Shaping a minibinder for a charged helical surface

How does a small protein grip a surface where charges and nonpolar patches lie side by side? The site before us is mostly helical, with glutamates, aspartates and arginines scattered among alanines, a glycine and a few aromatic rings. Covering nonpolar surface releases water favorably, while covering a charge is costly unless it finds a partner. A binder has to manage both at once.

Our target is a bacterial nucleotide modification associated domain-containing protein: MAVTLSRRAYEHARELINDGRFVFDERDAWSEHRPSAQQENEFIRLHGFVEYGRWYLGINDEKPEQTKGHYEFPYGDFSKVHRCGVVSAESRAGQYQHYDIESAVAHLHGMLDARKGAPAAKHAQPLPEERRAGPDIRRGDTIAVSAVHGPEHQAE

We start from this 74-residue minibinder: QKSKSLDLMKEALGKFLTIMKGFKNFSKKQKENVVKTIENFMKFLKKYRKPGKDTTPEEVLASLVYLLERRLKQ

The predicted pose of the binder on its target:
Amino acid sequence: MAVTLSRRAYEHARELINDGRFVFDERDAWSEHRPSAQQENEFIRLHGFVEYGRWYLGINDEKPEQTKGHYEFPYGDFSKVHRCGVVSAESRAGQYQHYDIESAVAHLHGMLDARKGAPAAKHAQPLPEERRAGPDIRRGDTIAVSAVHGPEHQAE
Amino acid sequence: QKSKSLDLMKEALGKFLTIMKGFKNFSKKQKENVVKTIENFMKFLKKYRKPGKDTTPEEVLASLVYLLERRLKQ
Repeated sequence: MAVTLSRRAYEHARELINDGRFVFDERDAWSEHRPSAQQENEFIRLHGFVEYGRWYLGINDEKPEQTKGHYEFPYGDFSKVHRCGVVSAESRAGQYQHYDIESAVAHLHGMLDARKGAPAAKHAQPLPEERRAGPDIRRGDTIAVSAVHGPEHQAE
Repeated sequence: QKSKSLDLMKEALGKFLTIMKGFKNFSKKQKENVVKTIENFMKFLKKYRKPGKDTTPEEVLASLVYLLERRLKQ
């Protein structure tokens, strides 16, 4: 069984991008933003493998569903889509000839490009300081991503 | 908005045209990669996207251009 595109994860990534939940980070910054093994483990402990799998564009049917190895090609940090993650996933999908995954990631990248800011980027608006009074994300409403075990499937 | 969507389409088409203007000068491998990339992307769209609800044409074209640019730099 080859690694195949997860429709659930692809749609989840599209939903996040459509909702503005993405980060335009530097293309080569994925090592800095990729969830750690601890963050992955904690996410799985809190939310289970069904939710975990929404964050990985590839499904490896050669691995058990209740293992991290079943899920490959991360694209975000369990909160937002990262451009550097999308770029990394596209590179790996192309290298291993996973054409459906590569195409899905390219589409995600095209969606990000369409939303990276207006050509009238001179209209980019910093949030007013009062907008900072709203972040209560520290209260446990947001999943505390404390474990990362991205699929290092190519590491063996 | 319609005018922003058209601007994005024009930009993506311009990049696509630049790629195609260079096509005859591509190596055999580059030509094969371009054709294969387009074929694979068409298969992807047929399999995973539905007309009229899923994505805008400008996003699709931008995505294809991005794939082609990456393939041609490799």

Every structure and binding outcome here comes from prediction, and none has been measured.

At the start, the binder meets the target mainly through its second and third helices and the loop between them. Helix 2 lies near target R7, Y10 and D100, while helix 3 runs along the stretch from target E102 to R115. Each design is made from the best one so far, which we call the parent, and is judged against it.

1. Consider N40L with F44D, both in helix 2. Relative to the parent, predicted affinity is sharply lowered. Binder F44 had nestled among target Y10, D100, S103 and A104, while N40 only grazed target Y99 and S103. The edited binder cannot be placed reliably on the target. Trading a ring for a carboxylate beside target D100 is a plausible cause, though the two edits cannot be separated. We keep the parent.

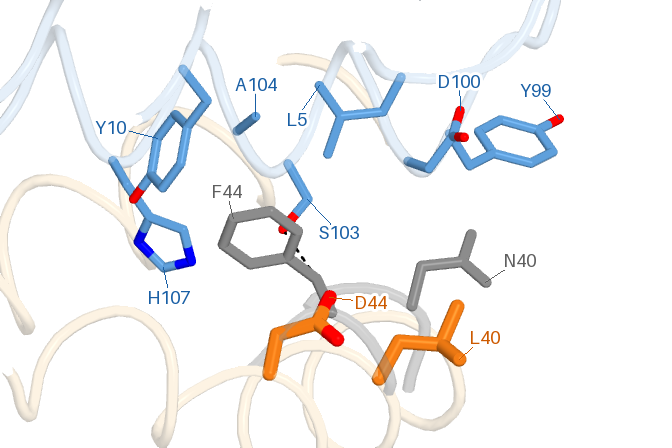
F44D and N40L near target Y10, Y99, D100 and S103, with old side chains gray, new ones orange and target residues blue. In every panel, a dashed line is a polar contact in that particular model; only those that persist from model to model count as bonds in the text.

2. Relative to the parent, E59M in helix 3 seems to leave predicted complex formation about unaffected. The glutamate lay against target M111 and formed a salt bridge with R115. Methionine gives up the bridge but touches both target M111 and A114, and the binder's loop gains contacts too, including a salt bridge from K50 to target E11. Gains and losses may cancel. The edit is not kept.

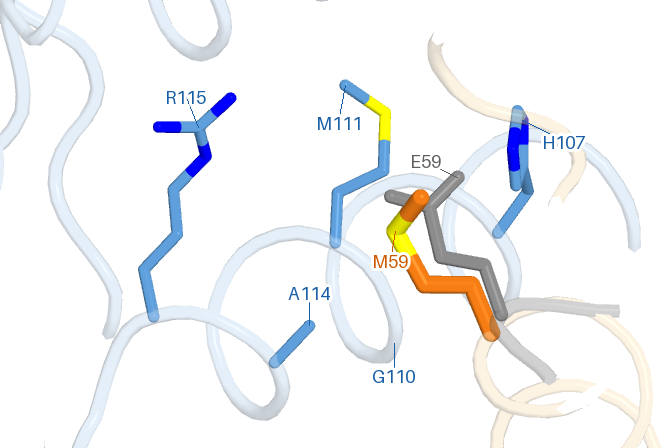
E59M beside target M111, A114 and R115.

3. Y48L, in helix 2, is expected to leave the binder holding the target less tightly. Tyrosine spanned target L5, R7 and D100, hydrogen bonding to the aspartate. Leucine leaves all of these and rests against target Y10. A shorter, branched side chain may lack the reach this patch needs, so tyrosine stays.

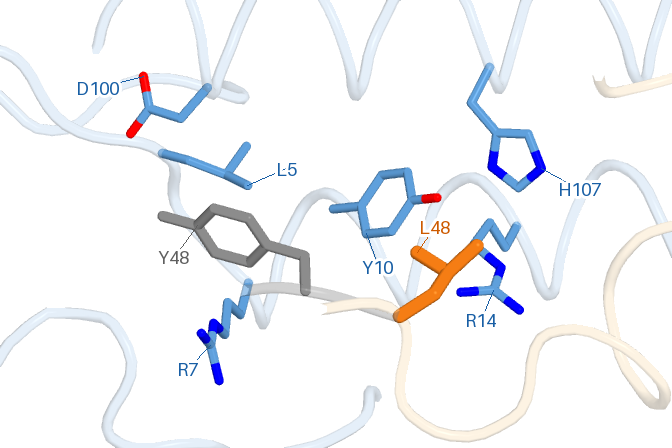
Y48L among target L5, R7, Y10 and D100.

4. So, A62L versus the parent: the variant is predicted to bind tighter. This helix 3 alanine had no lasting contact with the target, and leucine just reaches target G110 and D113. Glycine leaves room on a helix surface, which a larger nonpolar group may usefully cover. Nearby, binder Y66 trades contact with target E90 and A106 for a hydrogen bond to D113. We carry A62L forward.

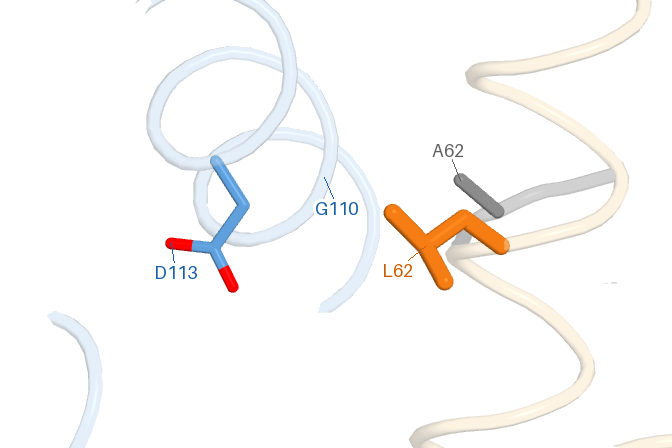
A62L opposite target G110 and D113.

5. Consider N40Q, in helix 2. Modelled affinity is neither clearly raised nor lowered. In this parent the asparagine leans on target Y99, and glutamine does the same, although binder F41 loses touch with target S103. The same amide on a longer stalk apparently offers nothing new, and the parent stands.

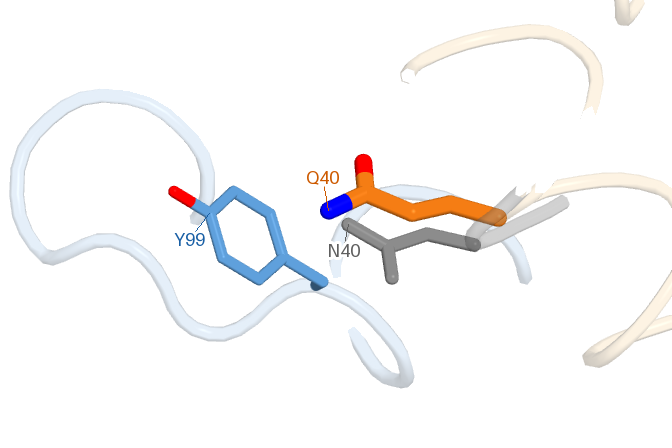
N40Q next to target Y99.

6. Relative to the parent, F44Y in helix 2 with R49D in the loop seems to disfavor the modelled complex. The new tyrosine hydrogen bonds to target Y10 and H107 but no longer touches D100. Binder R49 had lain against target H107 and hydrogen bonded to it, whereas aspartate finds no stable partner. Either the added hydroxyl or the lost arginine could be responsible, and we keep neither edit.

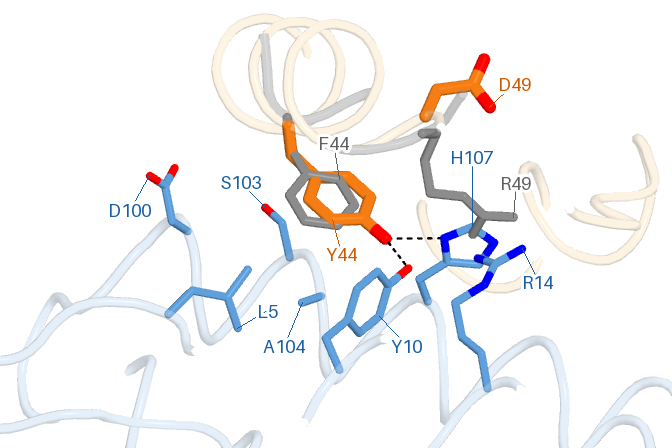
F44Y and R49D with target Y10, R14, D100 and H107.

7. L13K in helix 1 with T55V in the loop probably leaves the binder binding more tightly, according to the prediction. Binder position 13 stays clear of the target either way. At position 55, a glancing contact with target R14 becomes one with H107. Binder F41 also gains target H107, and binder Y48 gains target Y10 while losing its hydrogen bond to D100. Valine may help seat helix 2, but this design cannot divide the credit. Both edits enter the parent.

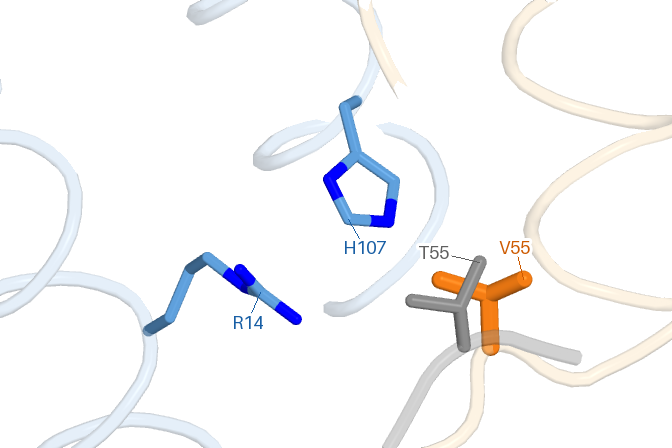
T55V near target R14 and H107.

8. So, L8E with F41L versus the parent: the variant is predicted to bind more weakly. In helix 1, leucine rested against target D113, and glutamate now brings a negative charge close to that aspartate. In helix 2, phenylalanine covered target S103 and H107, and leucine holds on to neither. Repulsion and lost packing are both reasonable explanations. Both edits are dropped.

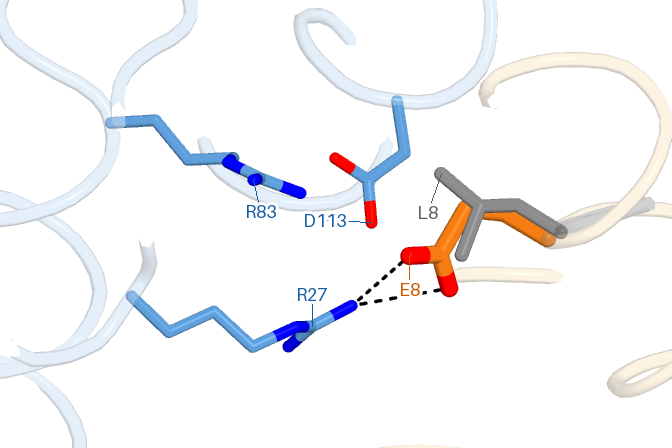
L8E with target R27, R83 and D113, the old binder laid onto the new pose.

9. Consider R71E, near the end of helix 3. Computed affinity is lowered relative to the parent. Arginine lay along target Y99 and formed a salt bridge with E102, while glutamate makes no persistent contact. Reversing the charge presumably turns attraction to that target acid into repulsion. We retain the arginine.

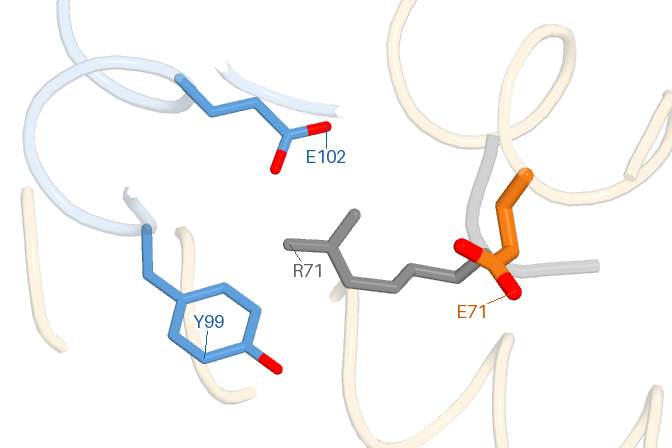
R71E beside target Y99 and E102.

10. Relative to the parent, F44Y on its own seems to strongly disfavor predicted complex formation. The ring still meets target Y10, S103 and A104, and now also touches H107, with hydrogen bonds to Y10 and H107. Meanwhile binder F41 loses target H107. Perhaps the hydroxyl crowds its neighbors, or costs more to strip of water than its bonds repay. Notice that added hydrogen bonds need not improve a design. Phenylalanine stays.

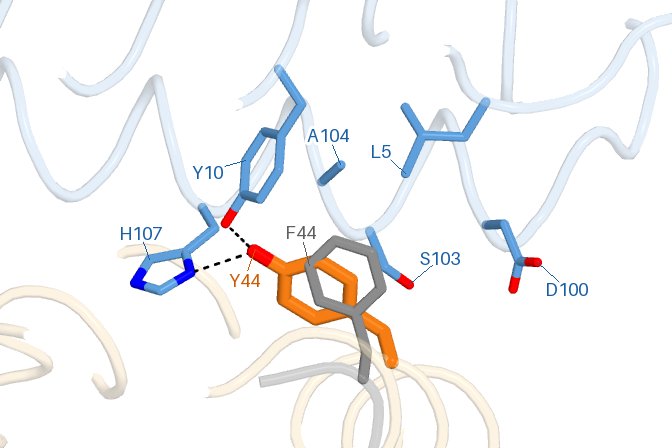
F44Y among target Y10, S103, A104 and H107.

11. R70N, in helix 3, is expected to leave the binder less tightly attached. Arginine stretched across target E90 and S91 and made a salt bridge with E102. Asparagine only brushes target E90. This acidic corner appears to reward length and positive charge, and asparagine offers neither. The parent is unchanged.

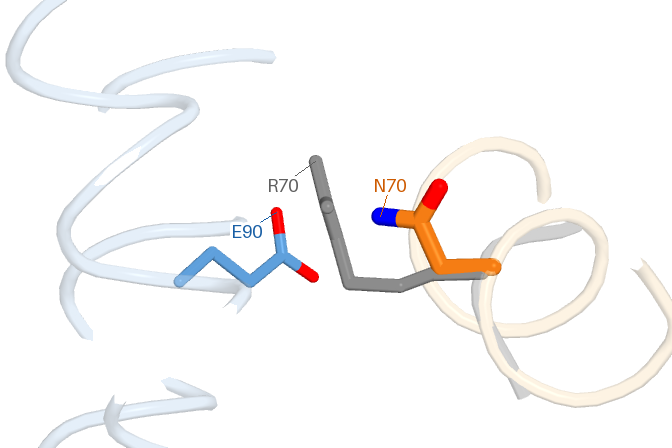
R70N near target E90, with the old binder superimposed on the new pose.

12. So, E59Q versus the parent: the variant binds more weakly in the model. Glutamine preserves the hydrogen bond to target H107 and the contact with M111, but loses the salt bridge to R115 and the packing against H107. Methionine also lacked that bridge, in an earlier parent, yet may have compensated with nonpolar contact that glutamine does not supply. We keep glutamate.

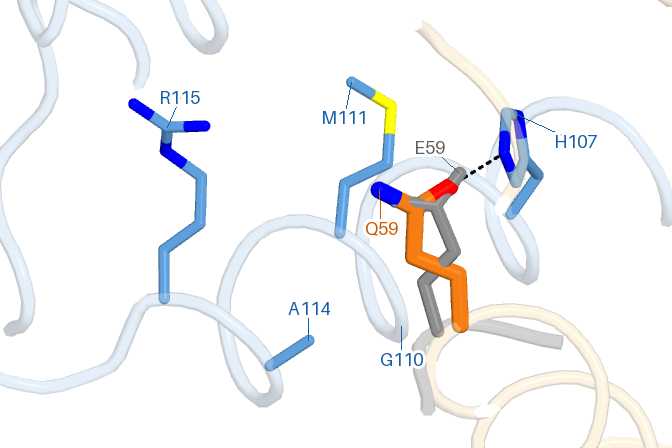
E59Q with target H107, M111 and R115.

13. Consider K2R, at the binder's amino-terminal end. Predicted affinity is essentially unchanged. Lysine lay against target G117, and arginine merely skims K116. The edit conserves charge at the fringe of the interface, where there is probably little to gain or lose. It is not carried forward.

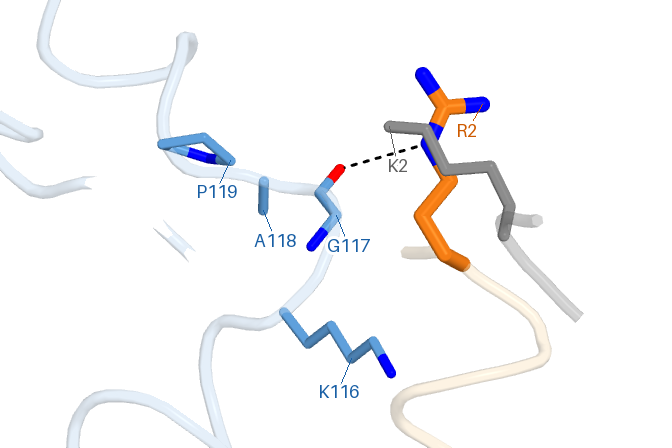
K2R alongside target K116, G117, A118 and P119.

14. Relative to the parent, Y48W seems to leave modelled complex formation much as it was. Tryptophan covers target L5, R7 and Y10, just as tyrosine does in this parent, and adds a backbone hydrogen bond with R7. The patch appears to accept a larger ring without rewarding it, so we stay with the parent.

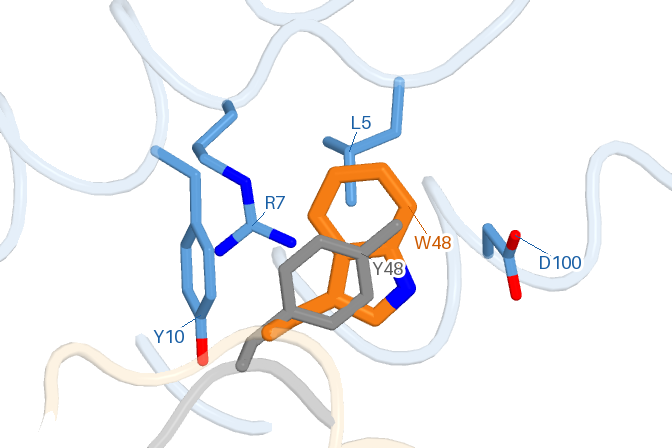
Y48W with target L5, R7 and Y10, the old binder overlaid on the new pose.

15. V55T, restoring the original loop residue, is predicted to leave the binder binding less tightly. Threonine actually sits more firmly against target H107 than valine did. But the pose shifts, binder F41 loses target H107, and binder Y48 loses target Y10. Since binder K13 is still present, this design isolates a benefit from valine, whose methyl in place of a hydroxyl may favor the seating of helix 2. Valine remains.

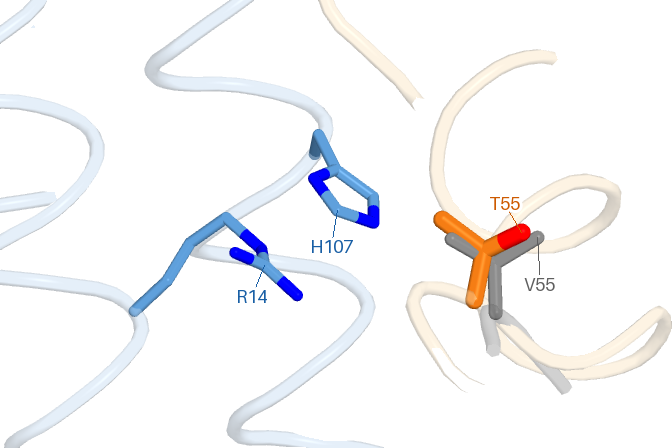
V55T beside target R14 and H107.

16. So, S5Y with Y66L versus the parent: the variant is predicted to bind far more weakly. Near the binder's amino terminus, position 5 moves from target K116 to A114. In helix 3, leucine keeps the contact with target H109 but cannot make tyrosine's hydrogen bond to D113. That loss is a natural suspect, though the added bulk at position 5 may also matter. Neither edit is kept.

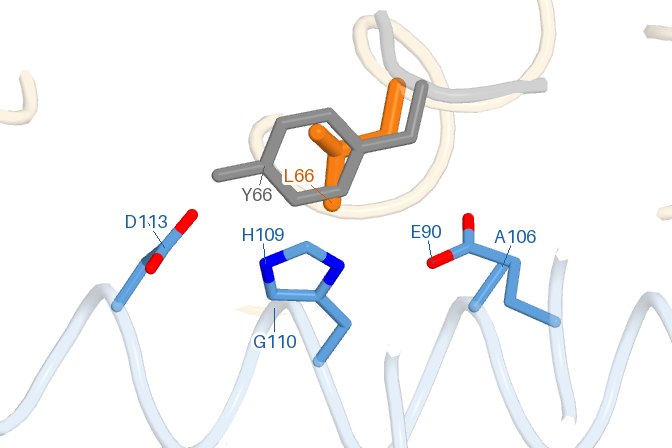
Y66L among target E90, A106, H109 and D113.

17. Consider L62W, in helix 3. Relative to the parent, expected affinity is lowered. Leucine by now sits snugly over target G110, D113 and A114. Tryptophan meets the same residues, but the binder shifts, and its E59 and R71 lose their packing against target H107 and Y99 respectively. The large ring may act as a wedge between the helices. Leucine stays.

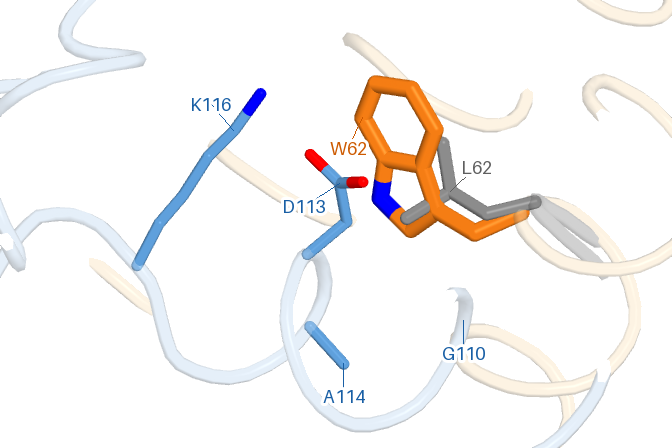
L62W opposite target G110, D113, A114 and K116.

18. Relative to the parent, Y48M seems to favor complex formation in the prediction. Methionine keeps target R7 and Y10 and lets go of L5, so the contacts alone do not explain the gain. Its flexible, unbranched chain may fit more comfortably than a ring while still reaching target R7, which leucine failed to do in an earlier parent. We carry Y48M forward.

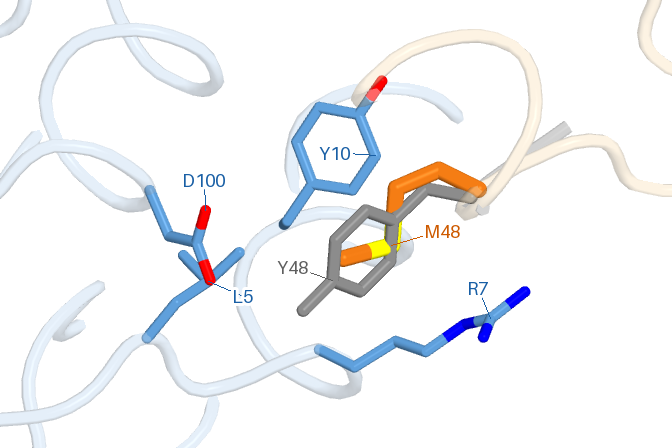
Y48M near target L5, R7, Y10 and D100.

19. F44A in helix 2 with K50N in the loop is expected to leave the binder far less tightly bound. Phenylalanine touched target L5, Y10, S103 and A104, and alanine reaches only S103. Binder position 50 exchanges its contact with target E11 for a faint one with R14, and the pose shifts. An emptied hollow where the ring sat is a likely cause, though the loop edit may contribute. The parent stands.

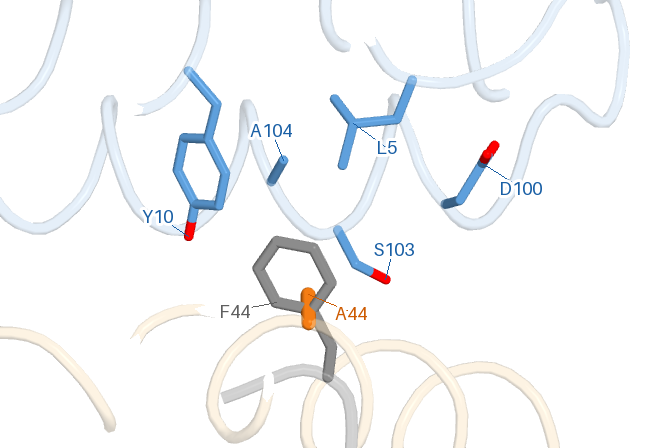
F44A among target L5, Y10, S103 and A104.

The best design overall is design 18, which carries L13K, Y48M, T55V and A62L and is predicted, with a confidently modelled interface, to bind far better than the start: QKSKSLDLMKEAKGKFLTIMKGFKNFSKKQKENVVKTIENFMKFLKKMRKPGKDVTPEEVLLSLVYLLERRLKQ

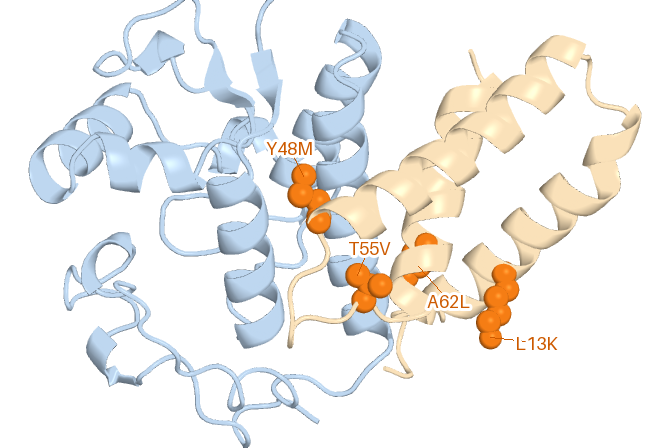
The whole final complex, with the target pale blue, the binder pale orange and side chains that differ from the start as orange spheres.

What, then, does this target want? Along binder helix 2, the predictions favor closely fitted nonpolar side chains: phenylalanine at 44 against target L5, Y10, S103 and A104, and methionine at 48 against target R7 and Y10. They favor valine at 55 in the loop, and leucine at 62, over both alanine and tryptophan, to cover target G110. Binder F41 against target H107, and binder L8 and Y66 beside target D113, also look worth keeping, although each was changed only alongside another edit.

Around this nonpolar contact, the predictions favor complementary charges: arginines at binder positions 70 and 71 for target E90 and E102, and glutamate at 59 for target R115, where methionine was tolerated but glutamine was not. They argue against removing those arginines, and probably against placing an acid next to target D113. Above all, they favor leaving binder F44 alone, since every design that alters it fares worse, even one that only adds a hydroxyl.